Interviewer: The target is an XRE family transcriptional regulator.

Target sequence: MLVPQRIVELIESNRLTKKGFCEKVGISVQTLENVLKGSDIGSKRLEKIALFFGVSIDYFFDNEKMPHSSIGHSVNGNGNLVSGDIRLNECQREIEHLKELLSEKERTIQILLNKN

Starting binder: SVFELIEETKRLISQVEKLKSKEIKLKFLKDLRNILRRAEKIQEENGYDEKDIYKAYKKLNRVTEKTKNQ

This is the structural model for those sequences.
């Protein structure tokens, strides 16, 4: 079951407003408000939100009703998932790889800045 | 998130600007441009608003040209 409050938690932890989040993701504020009131969200929009925050789609669900979400972490390493989940995993890996590259560059830049 | 990637890249461009060596600055700017290209592809594939990435490219281009004229 979708837990839309987790979207709000991510918005707040990223220091965004609902309006700012909606602008960046490309959905209307009304769409977000309707989802928070219990309206359906399409899987495509949920994928965009998950990718924006760098989390698995499973993060937004009340877990254990879907064996896939408990098993998903294990199965993502060993098997196929729904096509959307596979693409999301590839994008999340690329984002994490790019973050690691930035961290390495930052460390080198800081060393150079601290050496007279 | 892709948003965090872009913001961090913009911050690193500012740090690179503080370095003294022209050659070292240009190398980092090239590396950061490659990272932006990869982040841009992720945004395009997922239909995100591209304004943030274009701002980052604008900053990168400005600093690169300033560095070339150093």

Designer: All structures and binding effects here are inferred by computation, not observed.

Interviewer: What's your best estimate for L to V at binder position 5? The leucine rests against target I95, L98, K99 and L102.

Designer: Binding is preserved, by this estimate. The shorter valine holds only target L98 and L102, which apparently suffices. The start remains the working design.

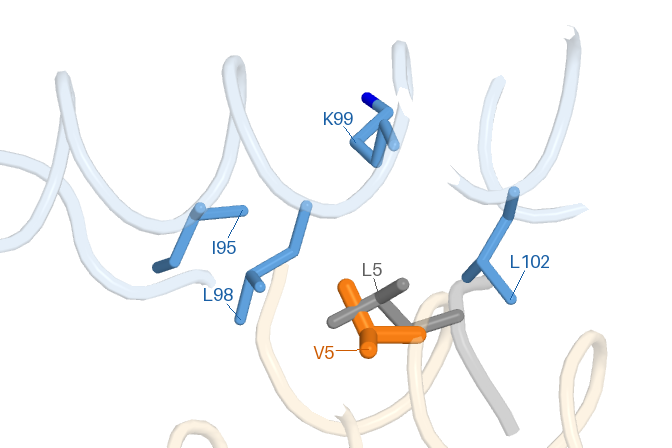
L to V at position 5 near target L98 and L102, with old side chain gray, new orange and target blue. These views use one predicted model apiece and draw its polar contacts as dashes; some don't hold up in repeat predictions, and the text doesn't count them.

Interviewer: I'm worried D to P at position 49 might wreck binding. Should I be? That loop aspartate grazes target E23 and K24.

Designer: No, predicted binding hardly moves. Proline settles against target K24 and V25, so the loop seems to accept its rigid ring. We don't keep it.

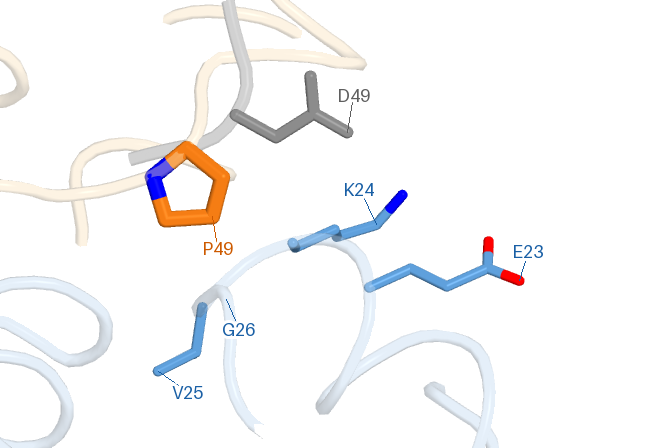
D to P at position 49, near target K24 and V25.

Interviewer: Do we lose affinity with F to P at position 3, E to D at 4, K to R at 18 and L to S at 32? On the target, the phenylalanine contacts K24 and F52, the glutamate pairs with K99, and the others skim L113 and L102.

Designer: No, modelled affinity holds. Proline and aspartate keep their predecessors' partners, arginine leans on target L113, and serine has no stable contact. The working design stays.

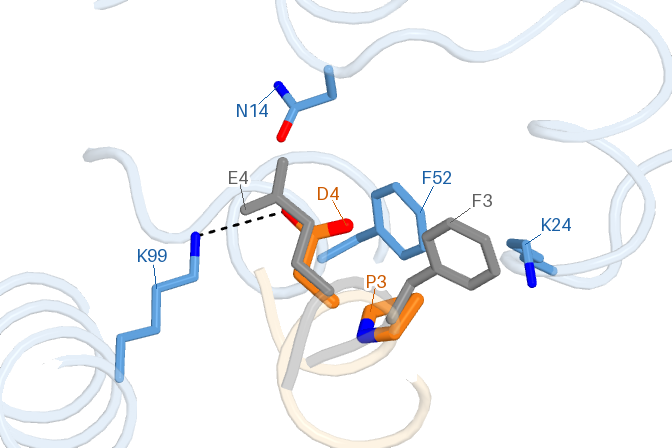
F to P at position 3 and E to D at 4, near target K24, F52 and K99.

Interviewer: How would you estimate I to W at position 24 with R to N at 38? The isoleucine brushes target L112; the arginine salt-bridges target E94 and lies against L98.

Designer: Far weaker, by this estimate, so we discard them. No reliable bound arrangement emerges. The lost charge or tryptophan's bulk could be responsible.

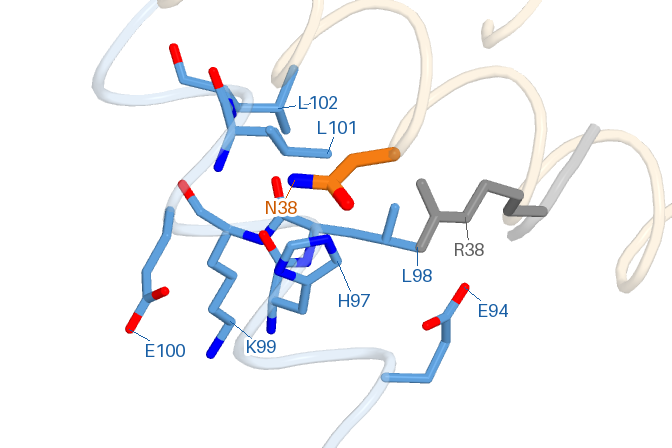
R to N at position 38, overlaid on the earlier pose near target E94 and L98.

Interviewer: Should I worry about R to Y at position 11 with Y to Q at 48? The arginine pairs with target E106. Binder Y48 touches target L51 and F52 and hydrogen-bonds to the backbone of K48 and F52.

Designer: No, predicted binding is about level. Yet the salt bridge goes, glutamine disengages and the binder shifts, so the contacts don't explain this tolerance. Neither mutation is kept.

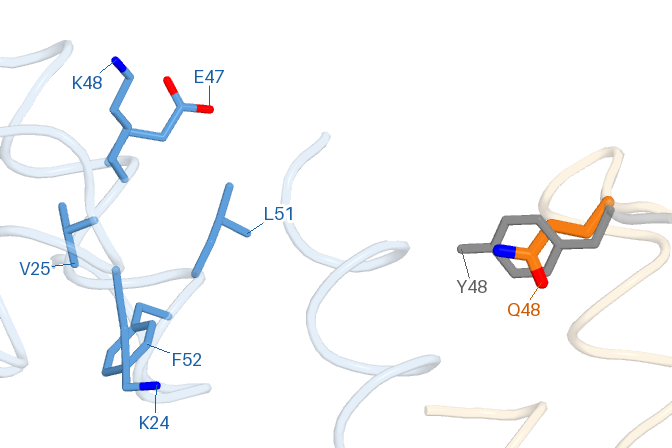
Y to Q at position 48, near target K48, L51 and F52.

Interviewer: If we make N to R at position 46, where asparagine meets target L51, do we lose affinity?

Designer: No, computed affinity is kept. Arginine additionally reaches target L88 and C91 and pairs with E47, but repulsion from target R87 may cancel the benefit. Asparagine stays.

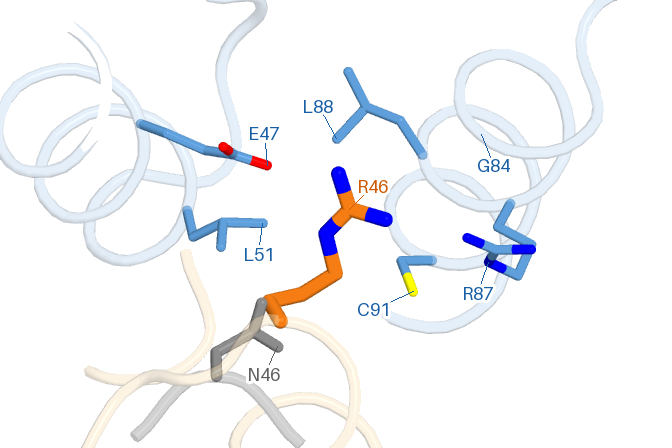
N to R at position 46, near target E47, R87 and L88.

Interviewer: What's your estimate for F to I at position 3, K to D at 18, I to T at 42 and E to I at 45? The originals respectively contact target K24 and F52, graze L113, touch E94, and skim R87 and C91.

Designer: Binding is preserved, by this estimate. Binder I3 disengages, while T42 adds target C91 and binder I45 finds target L88, perhaps compensating. The working design is unchanged.

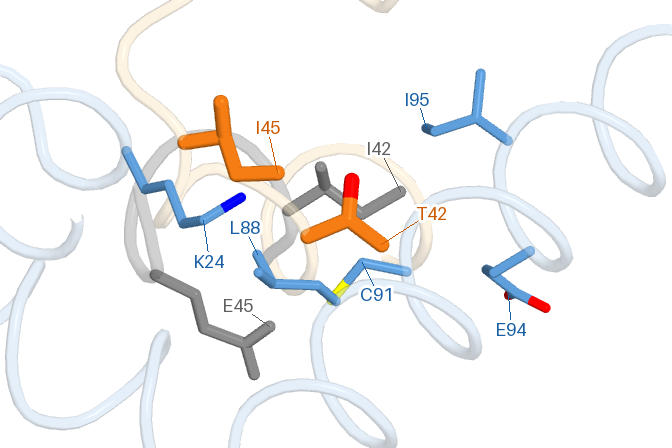
I to T at position 42 and E to I at 45, old binder overlaid on the new pose, near target L88, C91 and E94.

Interviewer: Might T to S at position 9 hurt? The threonine only brushes target L102.

Designer: No, it's predicted to enhance binding, and this becomes the working design. Serine is equally peripheral. Elsewhere, binder Y48 gains target V25 and binder V2 loses target I95, but the contacts offer no clear explanation.

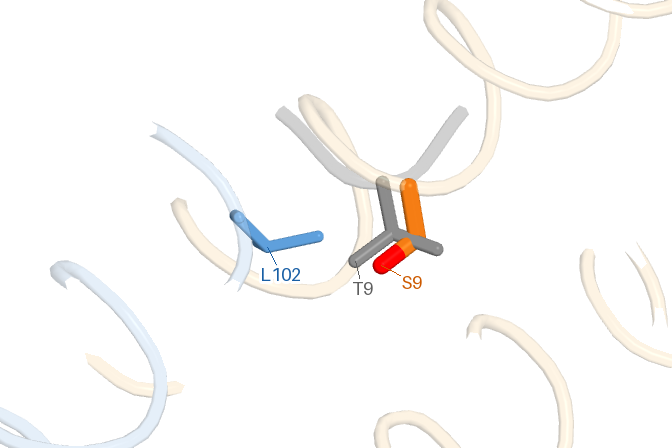
T to S at position 9, near target L102.

Interviewer: Do we lose affinity with I to H at position 42 and D to R at 49? The isoleucine now sits against target E94 and I95; the aspartate shares a backbone hydrogen bond with target K24.

Designer: Yes, predicted affinity falls sharply, so both are dropped. Histidine keeps those neighbours and bonds to target C91's backbone, but arginine loses contact. Target K24 may repel it, or polar histidine may sit poorly beside target I95.

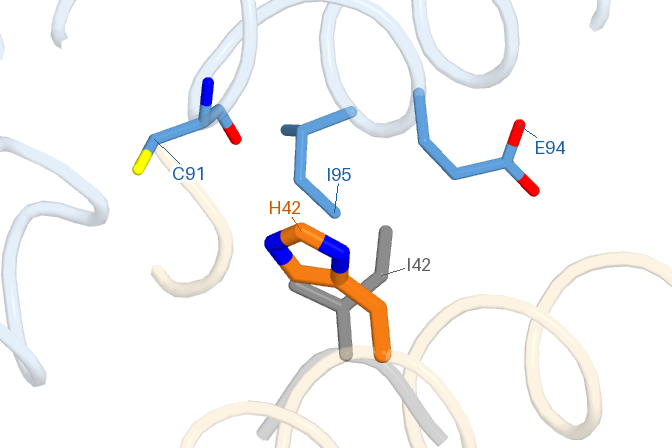
I to H at position 42, old binder overlaid on the new pose, near target C91, E94 and I95.

Interviewer: Would R to Y at position 11 with I to Y at 35 strengthen, weaken or preserve binding? The arginine bridges to target E106; the isoleucine covers target L98 and L102.

Designer: Weaken it, by this estimate. Binder Y35 adds target L101 and K105, but the bridge disappears, as do binder Y48's hydrogen bonds. Since an earlier design tolerates binder Y11, I suspect crowding at 35. We keep neither.

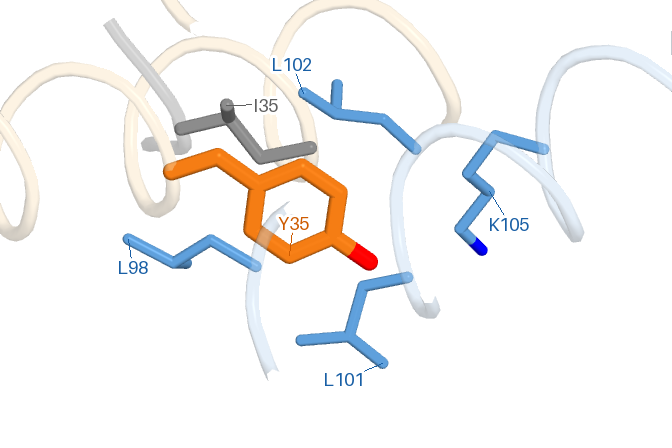
I to Y at position 35, near target L98, L101, L102 and K105.

Interviewer: Should F to R at position 3 with Q to N at 15 worry me? The phenylalanine lies on target K24 and F52; the glutamine hydrogen-bonds to target Q110.

Designer: Yes, binding is predicted to worsen greatly, so we reject them. The binder shifts, arginine finds no lasting partner and asparagine loses the bond. Positive charge near target K24 and shorter reach at 15 could both contribute.

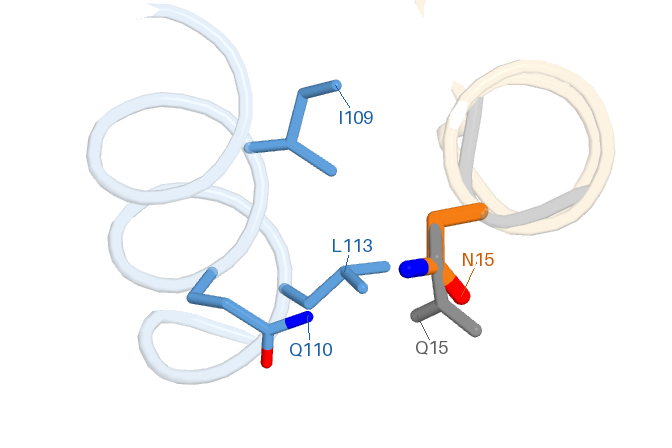
Q to N at position 15, old binder overlaid on the new pose, near target Q110.

Interviewer: Do F to E at position 3, D to Q at 31, N to S at 46 and G to Q at 47 cost affinity? The originals respectively contact target K24 and F52, pair with K105, engage L51 and R87, and graze V25 and K48.

Designer: Yes, computed affinity drops steeply, and the binder can't be placed with confidence. Removing aromatic packing and a salt bridge together may be too much. None is kept.

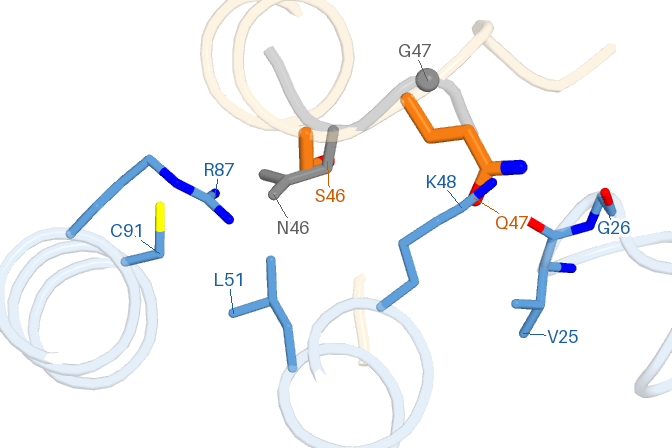
N to S at position 46 and G to Q at 47, overlaid on the earlier pose near target K48, L51 and R87.

Interviewer: Your best estimate for L to V at position 5 with Y to F at 48? The leucine spans target I95, L98, K99 and L102. The tyrosine touches target V25, K48, L51 and F52, with hydrogen bonds to the backbone.

Designer: Stronger, by this estimate, and both join the working design. Phenylalanine keeps the packing without those bonds, valine holds target L98 and L102, and binder V2 regains target I95. Valine alone is neutral in the starting design, so this greasy patch may prefer a ring without a hydroxyl.

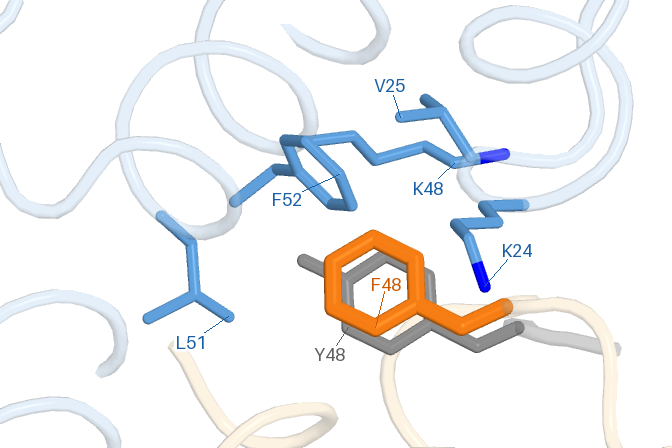
Y to F at position 48, near target V25, L51 and F52.

Interviewer: Could K to G at position 27, F to L at 28, N to F at 46 and D to P at 49 wreck binding? The lysine has no stable partner. On the target, the phenylalanine covers K105, T108, I109 and L112, the asparagine engages L51 and R87, and the aspartate contacts K24 near negative E23.

Designer: No, they're predicted to enhance it, and all carry forward. Binder F46 nestles against target L51, L88 and C91, and proline against target K24, V25 and G26. Binder L28 loosens and G27 stays free. Added hydrophobic burial and relief from charge repulsion are plausible causes, though I can't separate them.

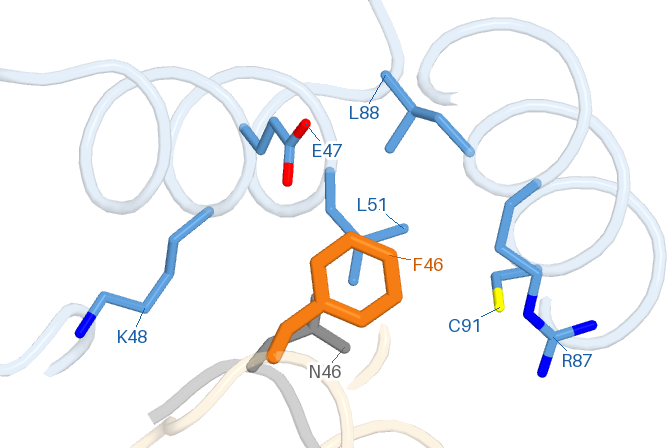
N to F at position 46, near target L51, L88 and C91.

Interviewer: Do we lose affinity with V to Y at position 2 and L to Q at 28? The valine rests on target I95; the leucine skims target K105, I109 and L112.

Designer: Yes, modelled affinity falls, so neither stays. Glutamine hydrogen-bonds to target K105, but tyrosine scarcely meets target I95, and binder I35 loses target L98. Lost hydrophobic packing may outweigh the new bond.

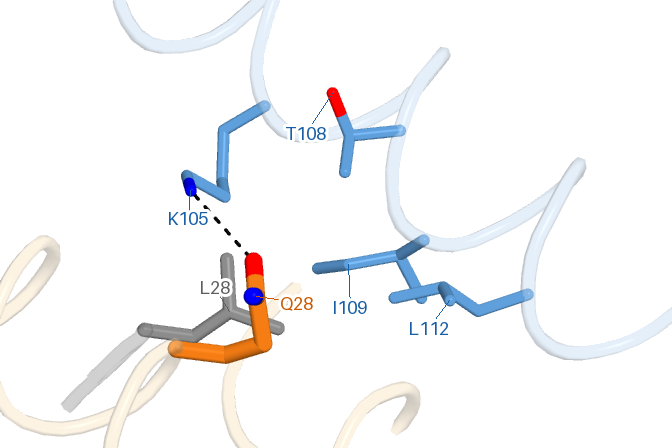
L to Q at position 28, near target K105 and L112.

Interviewer: What do you estimate for E to D at position 8 with S to T at 9? The glutamate touches target L102 near negative E106; the serine grazes that leucine.

Designer: Binding is preserved, by this estimate. Aspartate gives up both packing and repulsion, possibly an even trade. Restoring threonine shows no clear cost in this pairing, so serine's advantage may depend on context. The working design stands.

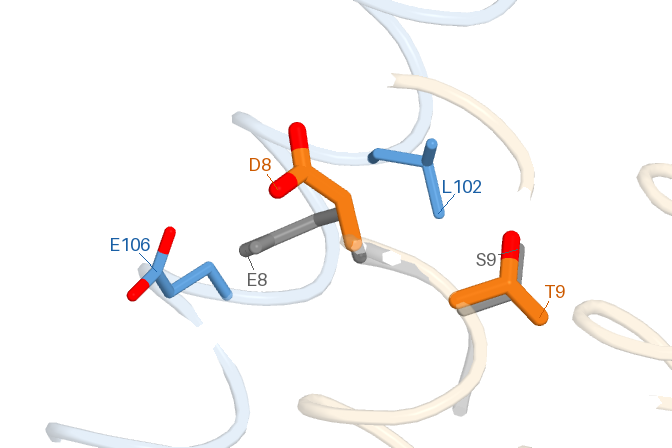
E to D at position 8 and S to T at 9, near target L102 and E106.

Interviewer: Should I worry about L to H at position 12 with F to E at 46? The leucine contacts target L102, E106 and I109; the phenylalanine, target L51, L88 and C91.

Designer: Yes, predicted binding is much worse, and we drop both. Histidine adds hydrogen bonds to the target backbone; glutamate pairs with target R87 but approaches negative E47 and loses L88. Burying polar groups in these oily sites probably costs more than the bonds repay.

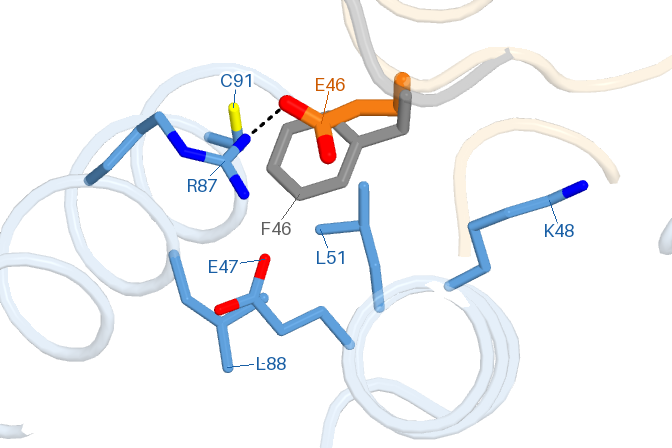
F to E at position 46, near target E47, R87 and L88.

Interviewer: Do we lose affinity with Q to L at position 43 and Y to N at 54? Neither original consistently touches the target.

Designer: No, we're predicted to gain it, and both are kept. The replacements also lack stable target contacts, so the interface doesn't explain the gain. An effect on the binder's own helices is possible.

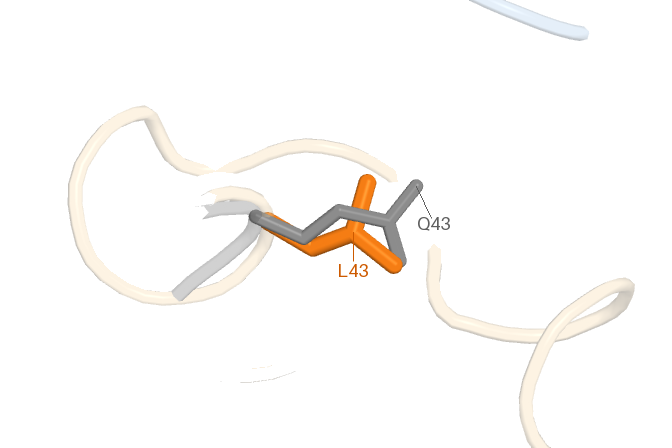
Q to L at position 43, with no target residue close enough to draw.

Interviewer: Which design is best overall?

Designer: That one, predicted to bind far better than the start, with a confidently modelled interface. It carries V5, S9, G27, L28, L43, F46, F48, P49 and N54.

Final binder: SVFEVIEESKRLISQVEKLKSKEIKLGLLKDLRNILRRAEKILEEFGFPEKDINKAYKKLNRVTEKTKNQ

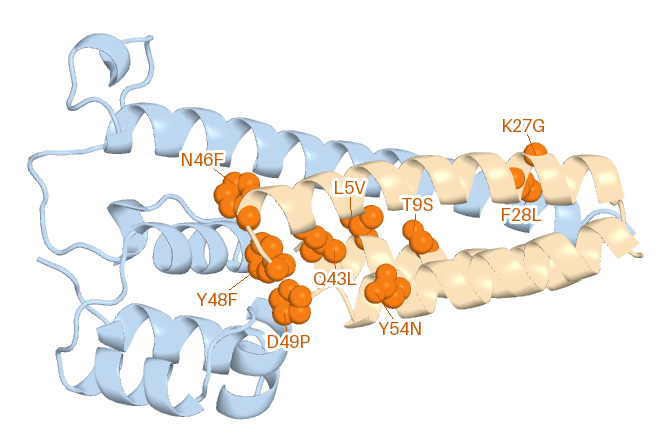
The final complex, target pale blue and binder pale orange, with changed side chains as orange spheres.

Interviewer: What does this target want from a binder?

Designer: The predictions favor aliphatic side chains at binder positions 2, 5, 12, 35 and 42, along the target's helical stripe of I95, L98, L102 and I109. They favor phenylalanines at binder 46 and 48 around target L51, with proline at binder 49, though these arrive alongside other mutations. Around that core, binder E4, D31 and R38 keep salt bridges to target K99, K105 and E94, and binder Q15 bonds to target Q110.

Judging from combined mutations, the predictions discourage charge at binder position 3, histidine at 12 or 42, glutamate at 46, arginine at 49, tyrosine at 2 or 35, and removing the charges at 31 or 38. Extra polar bonds don't appear to compensate for a disturbed hydrophobic fit.